# Swapping residues in a minibinder against a Coccoidea ferroxidase

The target is a ferroxidase from Coccoidea, possibly one domain of it.

Target sequence: MNCVLSSRLFSRLFPLQFSHLKLVESKYLSTSQFEEIADETLESIHEYVDDLIEDCNHLEDTDSAFSSGVLTINFGKKYGTYVINRQTPNQQIWLSSPSSGPKRYDYLAKIDAWVYKRNNQSLHELLQTEIPAIVEKEVNFFKCEHSGSEKNS

Starting binder: MTKEEKIMALLAELLDIYDDAMVKKWDAELKEIEANGMDLEALEDMRRRFAQYMLDGVAFYNKVIENNMSEDEARELFKKLMKKHLS

Folding the sequences together gives this model.
Amino acid sequence: MNCVLSSRLFSRLFPLQFSHLKLVESKYLSTSQFEEIADETLESIHEYVDDLIEDCNHLEDTDSAFSSGVLTINFGKKYGTYVINRQTPNQQIWLSSPSSGPKRYDYLAKIDAWVYKRNNQSLHELLQTEIPAIVEKEVNFFKCEHSGSEKNS
Amino acid sequence: MTKEEKIMALLAELLDIYDDAMVKKWDAELKEIEANGMDLEALEDMRRRFAQYMLDGVAFYNKVIENNMSEDEARELFKKLMKKHLS
Repeated sequence: MNCVLSSRLFSRLFPLQFSHLKLVESKYLSTSQFEEIADETLESIHEYVDDLIEDCNHLEDTDSAFSSGVLTINFGKKYGTYVINRQTPNQQIWLSSPSSGPKRYDYLAKIDAWVYKRNNQSLHELLQTEIPAIVEKEVNFFKCEHSGSEKNS
Repeated sequence: MTKEEKIMALLAELLDIYDDAMVKKWDAELKEIEANGMDLEALEDMRRRFAQYMLDGVAFYNKVIENNMSEDEARELFKKLMKKHLS
């Protein structure tokens, strides 16, 4: 009758090689494993966004920076700033979108993606939906690391 | 549990409370702005404040860890964070 887990966390997704492991095994990620995967995710998004904003002459005061697990993407006063950070205590990536508000993502090893369990939308799906109108060009965030895309090589 | 494990569990709990409060505040403020005709200055101010809420949450976590705070010290700092943004 132990239906209340310690932090009301509903996410329990987990490493990819043990399909017989139950969802409750998600807490076996070490802090260093989590931080590595999260930082790879954020670094790849940072690099891609840097490329995207390089030739966005319609935007004033654009900037992106990634440091100490925090990615900020400033699209100027009109469009606002995304803040995306690893939240180590919860083993989540947290996002503040200037258009859609706060989100939090759990890593799902089976699909190698960061998913917001309340709407089943991934971090990269949110960016794919919101960013094209800001940069006024086609984008493909699914080429970034840990985006849930098929990367069979 | 080790001291480090206890502080991380506390931080997870406090940051969940903080995030839940931010989500509710976002929904309420957006509804108010929509009801008042989508004032662009109000919307821009809300967006800036919510980016800052996220950064301040990160700063709170970092300060607790970097200063080796006790659970009591972390709780007191968290009360200030909540009061700054959600009172």

Every structure and binding outcome here is predicted by computation, not measured.

## Round 1: M8H, E44K, M54E

Binder M8, in helix 1, rests on target T88 and P89. In helix 2, E44 forms a salt bridge with target K77, and M54 lies across target strand residues V83, W94, L95 and S96.

The prediction flags a large affinity loss, so the starting design remains the parent sequence. No reliable binding pose emerges. Lysine facing lysine, or a charge buried against a hydrophobic surface, could be responsible, but the swaps cannot be separated.

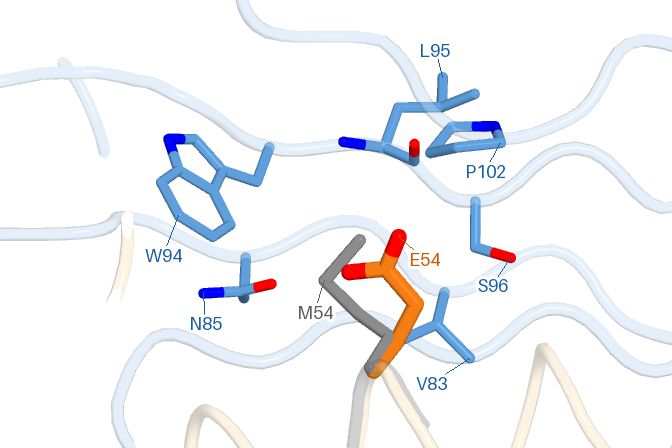
M54E, laid onto the earlier pose near target V83, W94 and S96, with the old side chain gray, the new orange and target residues blue. These views use one predicted model apiece and draw its polar contacts as dashes; the text follows the consensus of the predictions, so the two can differ.

## Round 2: E44L

Consider replacing only binder E44, the partner of target K77, with leucine. Predicted binding worsens sharply, and the swap is dropped. Again the binder finds no convincing placement. A greasy side chain probably suits this charged loop poorly.

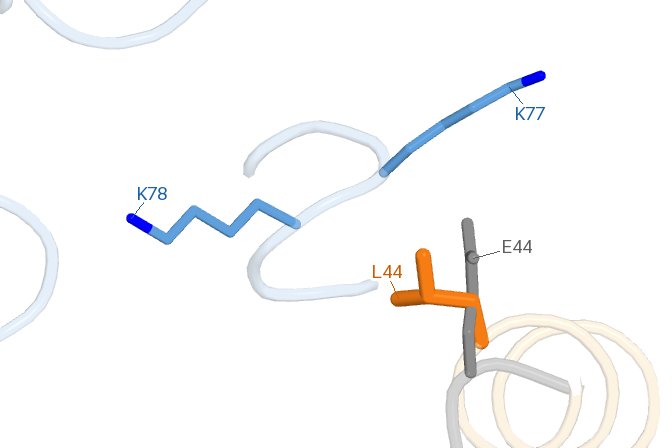
E44L beside target K77 and K78.

## Round 3: L40E

Binder L40, in helix 2, has no consistent target contact. For the L40E variant, predicted binding strength grows greatly, and it becomes the parent sequence.

E40 makes no consistent contact either, and binder D19 loses its packing against target R104, so contacts do not explain the gain. Removing an exposed hydrophobic side chain may help.

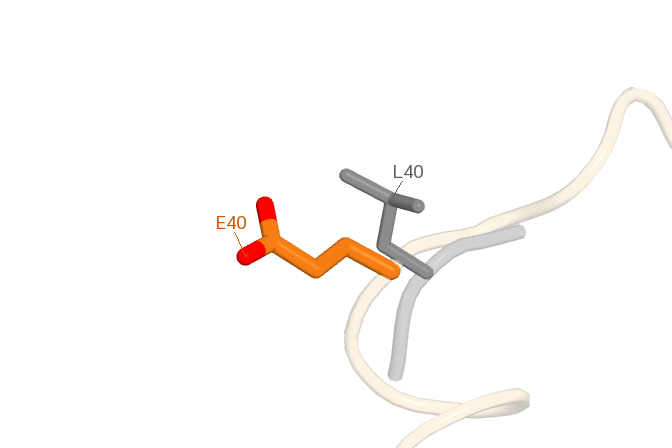
L40E, with no target residue close enough to draw.

## Round 4: M8N, L11N, E44N

Binder M8 and L11 cover target P89, M8 also reaches T88, and E44 now only grazes target K77 and K78. For modelled binding, three asparagines are very harmful, and the parent sequence stands.

The complex has no dependable pose. Short polar side chains plausibly cover a proline ring badly, though N44 may share the blame.

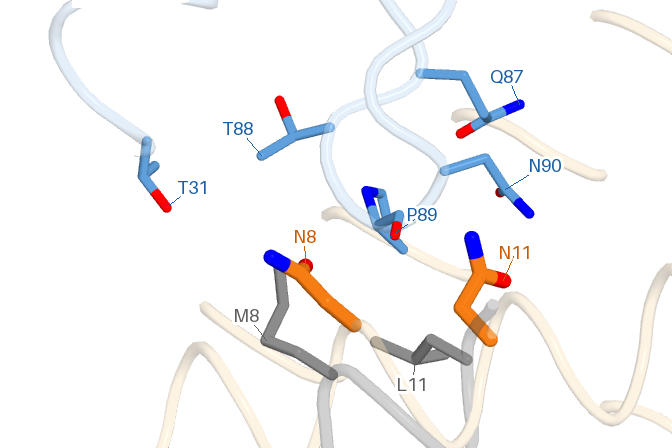
M8N and L11N, laid onto the earlier pose near target T88 and P89.

## Round 5: D16A, E44M, L55F

Binder D16 hydrogen-bonds to target N90 and pairs with R104, E44 skims the lysine loop, and L55 touches target V83. The computed binding outlook is strongly negative, so none is kept.

No trustworthy pose remains. Alanine cannot make D16's polar contacts, and methionine echoes the hydrophobic swap of round 2, but neither is isolated from L55F.

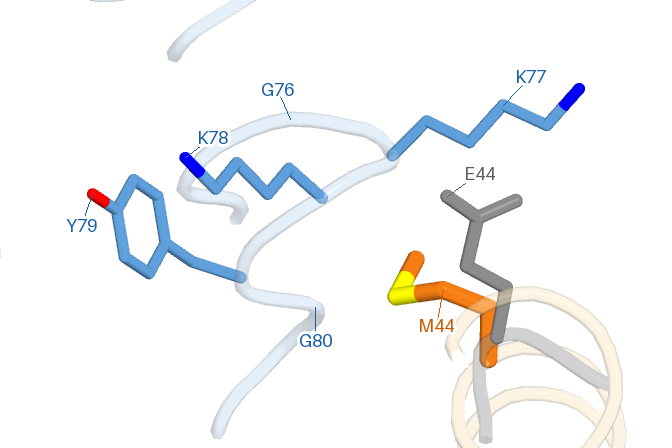
E44M, laid onto the earlier pose near target K77 and K78.

## Round 6: R47F

Binder R47, in helix 2, hydrogen-bonds to the backbone of target K78 and P98 and leans on P98. The prediction flags a large affinity loss, and arginine stays.

F47 contacts target P98 and S99 but cannot donate those hydrogen bonds, and binder W26 loses S99. Extra packing apparently cannot replace a tether between two target loops.

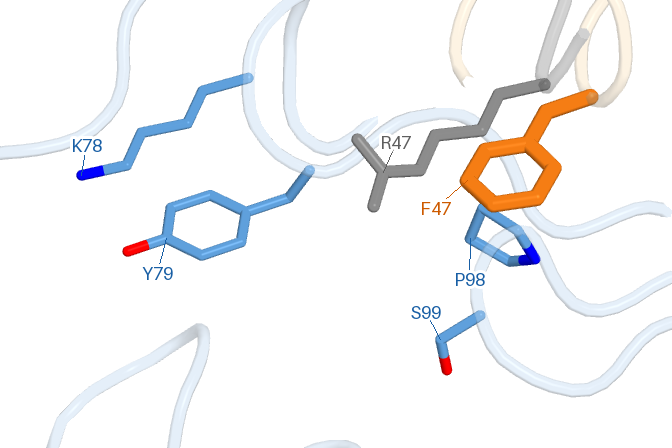
R47F near target K78, P98 and S99.

## Round 7: L15V

Consider shortening binder L15, which sits against target Q87 and W94, to valine. Modelled binding becomes much worse, and the swap is discarded.

V15 keeps W94 but misses Q87. Valine probably underfills this site, and its branching is also less comfortable in a helix.

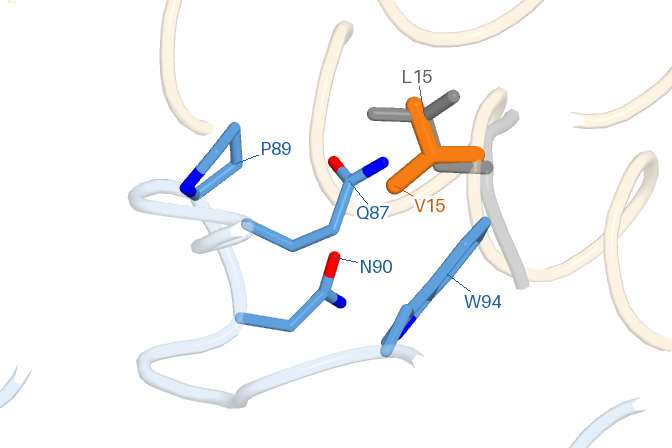
L15V near target Q87, P89 and W94.

## Round 8: D16S, D19F, E44Q

Binder D16 and D19 both form salt bridges with target R104. D16 also bonds to N90, D19 touches W94, and E44 brushes K77 and K78. For this variant, predicted binding strength grows substantially, making it the new parent sequence.

F19 spreads over target W94, P102, K103 and R104, while S16 hydrogen-bonds to N90 and R104. Q44 settles against K77. Binder D20 takes up a salt bridge with R104, and M22 meets W94. The ring's broad coverage is an attractive explanation, although no swap is tested alone.

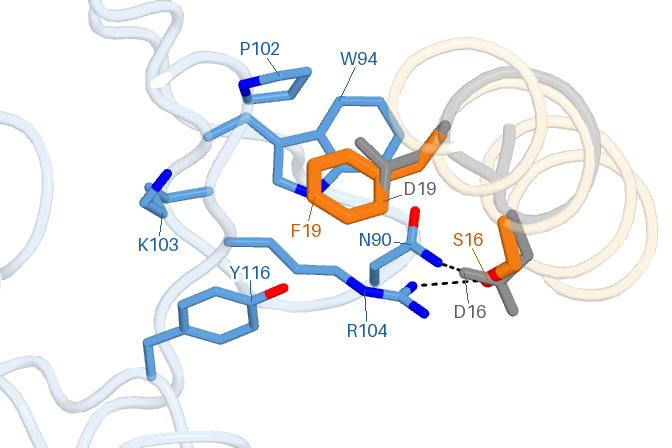
D19F and D16S among target N90, W94, P102 and R104.

## Round 9: D20E

Binder D20 pairs with target R104. For predicted binding, lengthening it to glutamate is inconsequential, and D20 stays. E20 keeps the salt bridge, suggesting that the flexible arginine accommodates either length.

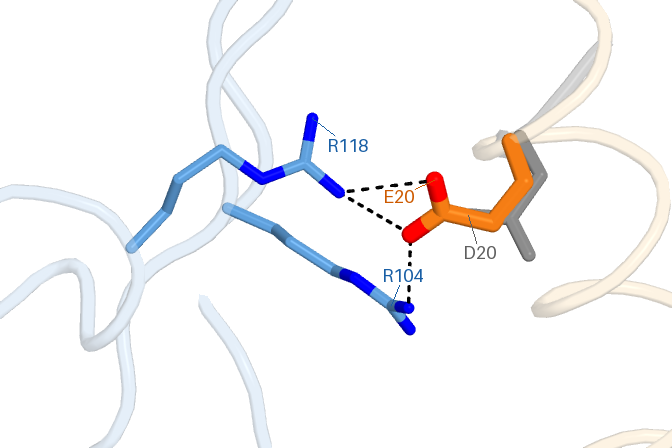
D20E near target R104 and R118.

## Round 10: S16D, F19H, L30M

Binder S16 bonds to target N90 and R104, F19 covers the patch beside W94, and L30 has no lasting target contact. The modelled outlook is neutral, leaving the parent sequence unchanged.

D16 regains its salt bridge, and M30 stays off the interface. H19 covers the same patch and adds a hydrogen bond to the target K103 backbone. Unless effects cancel, a flat ring at 19 seems more important than serine at 16.

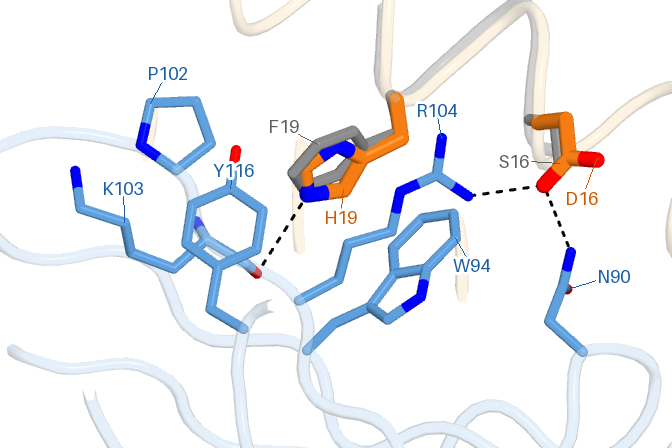
F19H and S16D near target N90, W94, K103 and R104.

## Round 11: S16N

Asparagine replaces binder S16, the hydrogen-bond partner of target N90 and R104. The prediction flags little change in affinity, so serine remains. N16 makes the same bonds, consistent with a site that accepts several small polar groups.

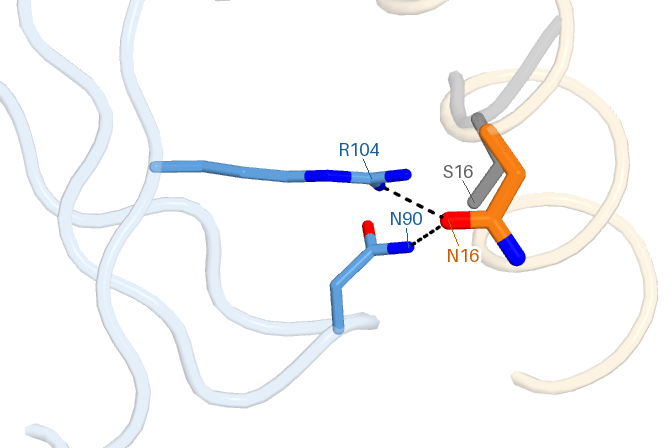
S16N beside target N90 and R104.

## Round 12: L11F, M22Y, V23L

Consider enlarging three helix 1 residues: L11 on target P89, M22 on W94 and V23 on P102. Together they worsen predicted binding and are not carried forward.

F11 and L23 keep their partners, while Y22 leaves W94 for target P102 and S96, hydrogen-bonding to the serine. Binder S16 loses its bond to R104, and F50 its backbone bond to S96. The added bulk may shift the binder.

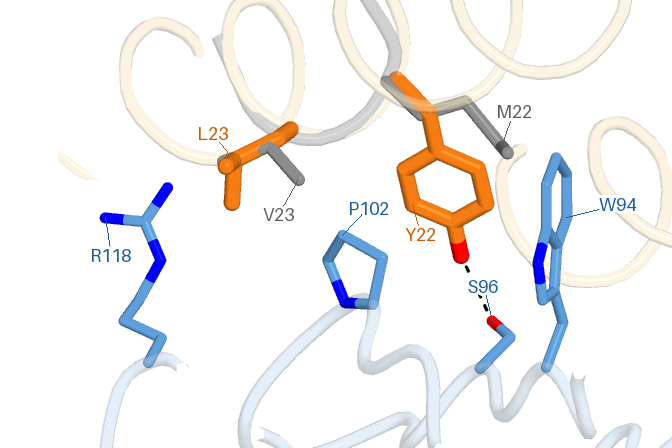
M22Y and V23L near target W94, S96 and P102.

## Round 13: L55R

Binder L55 rests on target V83. For the L55R variant, computed binding strength persists, and the parent sequence is retained.

R55 still touches V83, probably through its hydrocarbon stem, with the charge exposed. Binder F50's bond to target S96 disappears without evident cost.

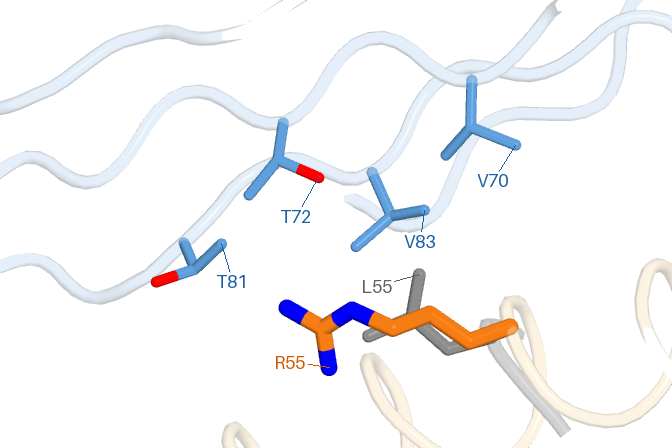
L55R near target T72, T81 and V83.

## Round 14: A12L, V23I, M54Y

Binder A12 sits on target P89 and bonds through its backbone to N90. V23 touches target P102, and M54 spans the strands. For predicted binding, the combination is very harmful and is set aside.

Y54 adds hydrogen bonds to target N85 and the W94 backbone, and I23 keeps P102. However, L12 loses the N90 bond, and binder M8, L15 and S16 lose contacts with target T88, P89 and R104, respectively. Leucine may pry helix 1 away, though the cause is not isolated.

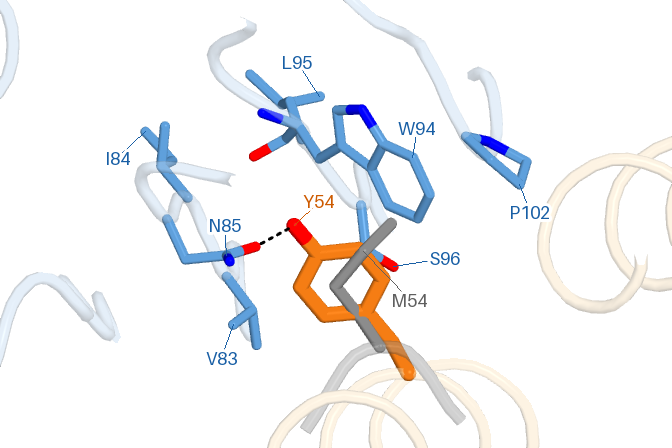
M54Y near target V83, N85 and W94.

## Round 15: M54W

Tryptophan replaces binder M54 over target V83, W94, L95 and S96. The predicted outlook is neutral, so methionine stays.

W54 keeps those contacts, reaches P102 and hydrogen-bonds to N85. Binder M22 loses W94 and F50 loses its S96 bond, perhaps offsetting the gains. Bulk at 54 alone therefore seems unlikely to explain round 14.

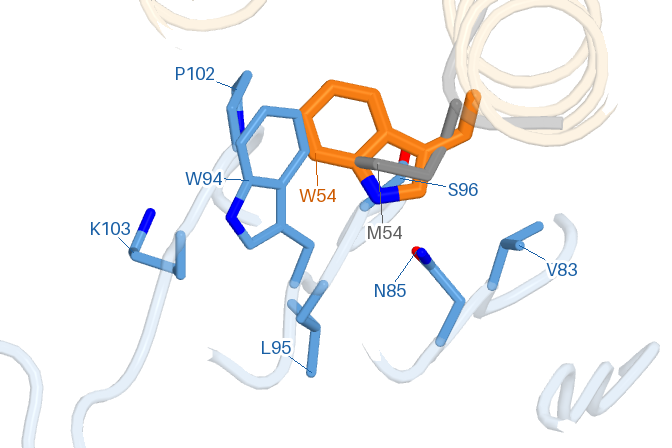
W54 replacing methionine near target N85, W94 and P102.

## Round 16: E40R

Binder E40 only just reaches target K78. The prediction flags little affinity change on reversing its charge, and E40 remains.

R40 has no consistent contact. Since either charge works, round 3's gain probably reflects replacing leucine with something polar rather than attraction to K78.

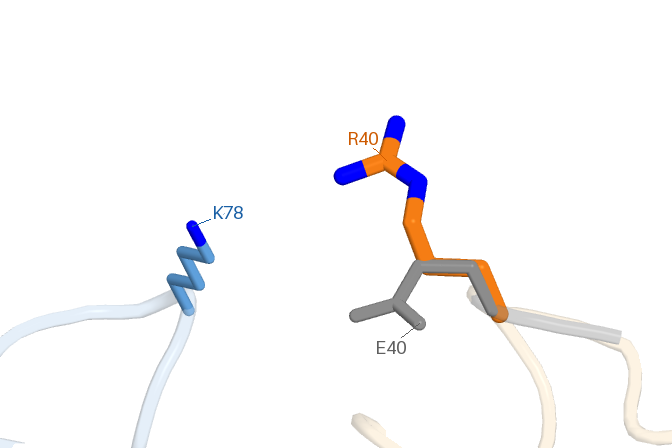
E40R near target K78.

## Round 17: M22S, V23L, F50W

Consider changing binder M22, V23 and F50, which meet target W94, P102 and S96, respectively. Modelled binding worsens, and the parent sequence holds.

S22 loses W94 and merely brushes P102, L23 keeps P102, and W50 scarcely reaches S96. Binder R47 also loses its bond to target P98. Weaker packing and tethering may contribute, as may V23L, which round 12 shares.

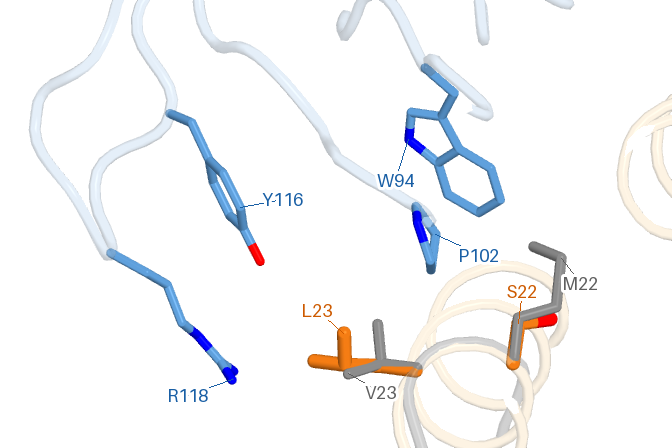
V23L and M22S near target W94 and P102.

## Round 18: F50Y

Binder F50 hydrogen-bonds through its backbone to target S96. For the F50Y variant, predicted binding strength holds about level, and phenylalanine stays. Y50 preserves the bond, and its hydroxyl apparently adds nothing useful.

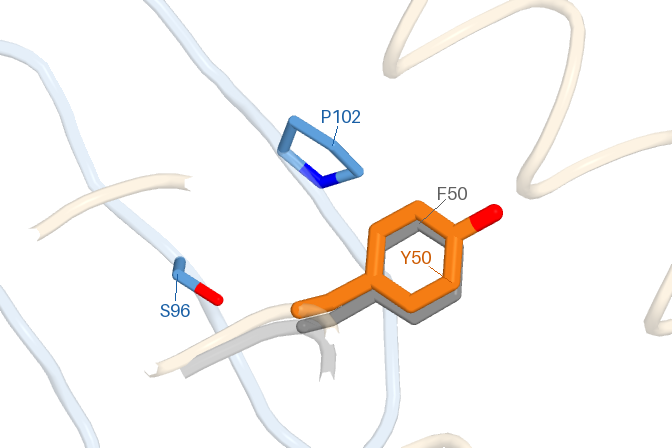
F50Y near target S96 and P102.

## What this target wants from a binder

The best design comes from round 8. It carries D16S, D19F, L40E and E44Q, and is predicted to bind far better than the start.

Final binder: MTKEEKIMALLAELLSIYFDAMVKKWDAELKEIEANGMDEEALQDMRRRFAQYMLDGVAFYNKVIENNMSEDEARELFKKLMKKHLS

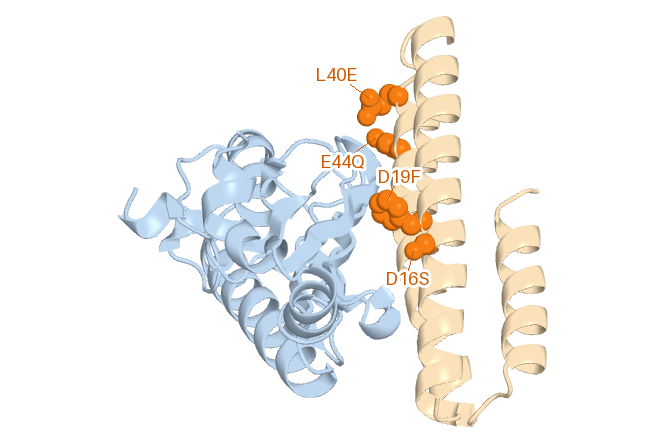
The final complex, with the target pale blue, the binder pale orange and changed side chains as orange spheres.

Along helix 1, the predictions favor hydrophobic cover of target P89 and W94 by binder M8, L11, L15 and M22, with a small residue at 12. They favor a flat ring at 19, a small hydrogen-bonding side chain at 16 and an acid at 20 facing target R104. Binder V23 and W26 cover the target loop and strand from S99 to P102.

Along helix 2, they favor arginine at 47 to hold the target backbone, a large hydrophobic residue at 54, glutamine at 44 beside target K77, and either charge at 40. Position 50 accepts phenylalanine or tyrosine, and 55 leucine or arginine.

The clearest things to avoid are valine at 15, phenylalanine at 47 and leucine at 40 or 44. Polar swaps around target P89 and changes at binder 22 and 23 also look risky in the predictions, though they appear only in combinations.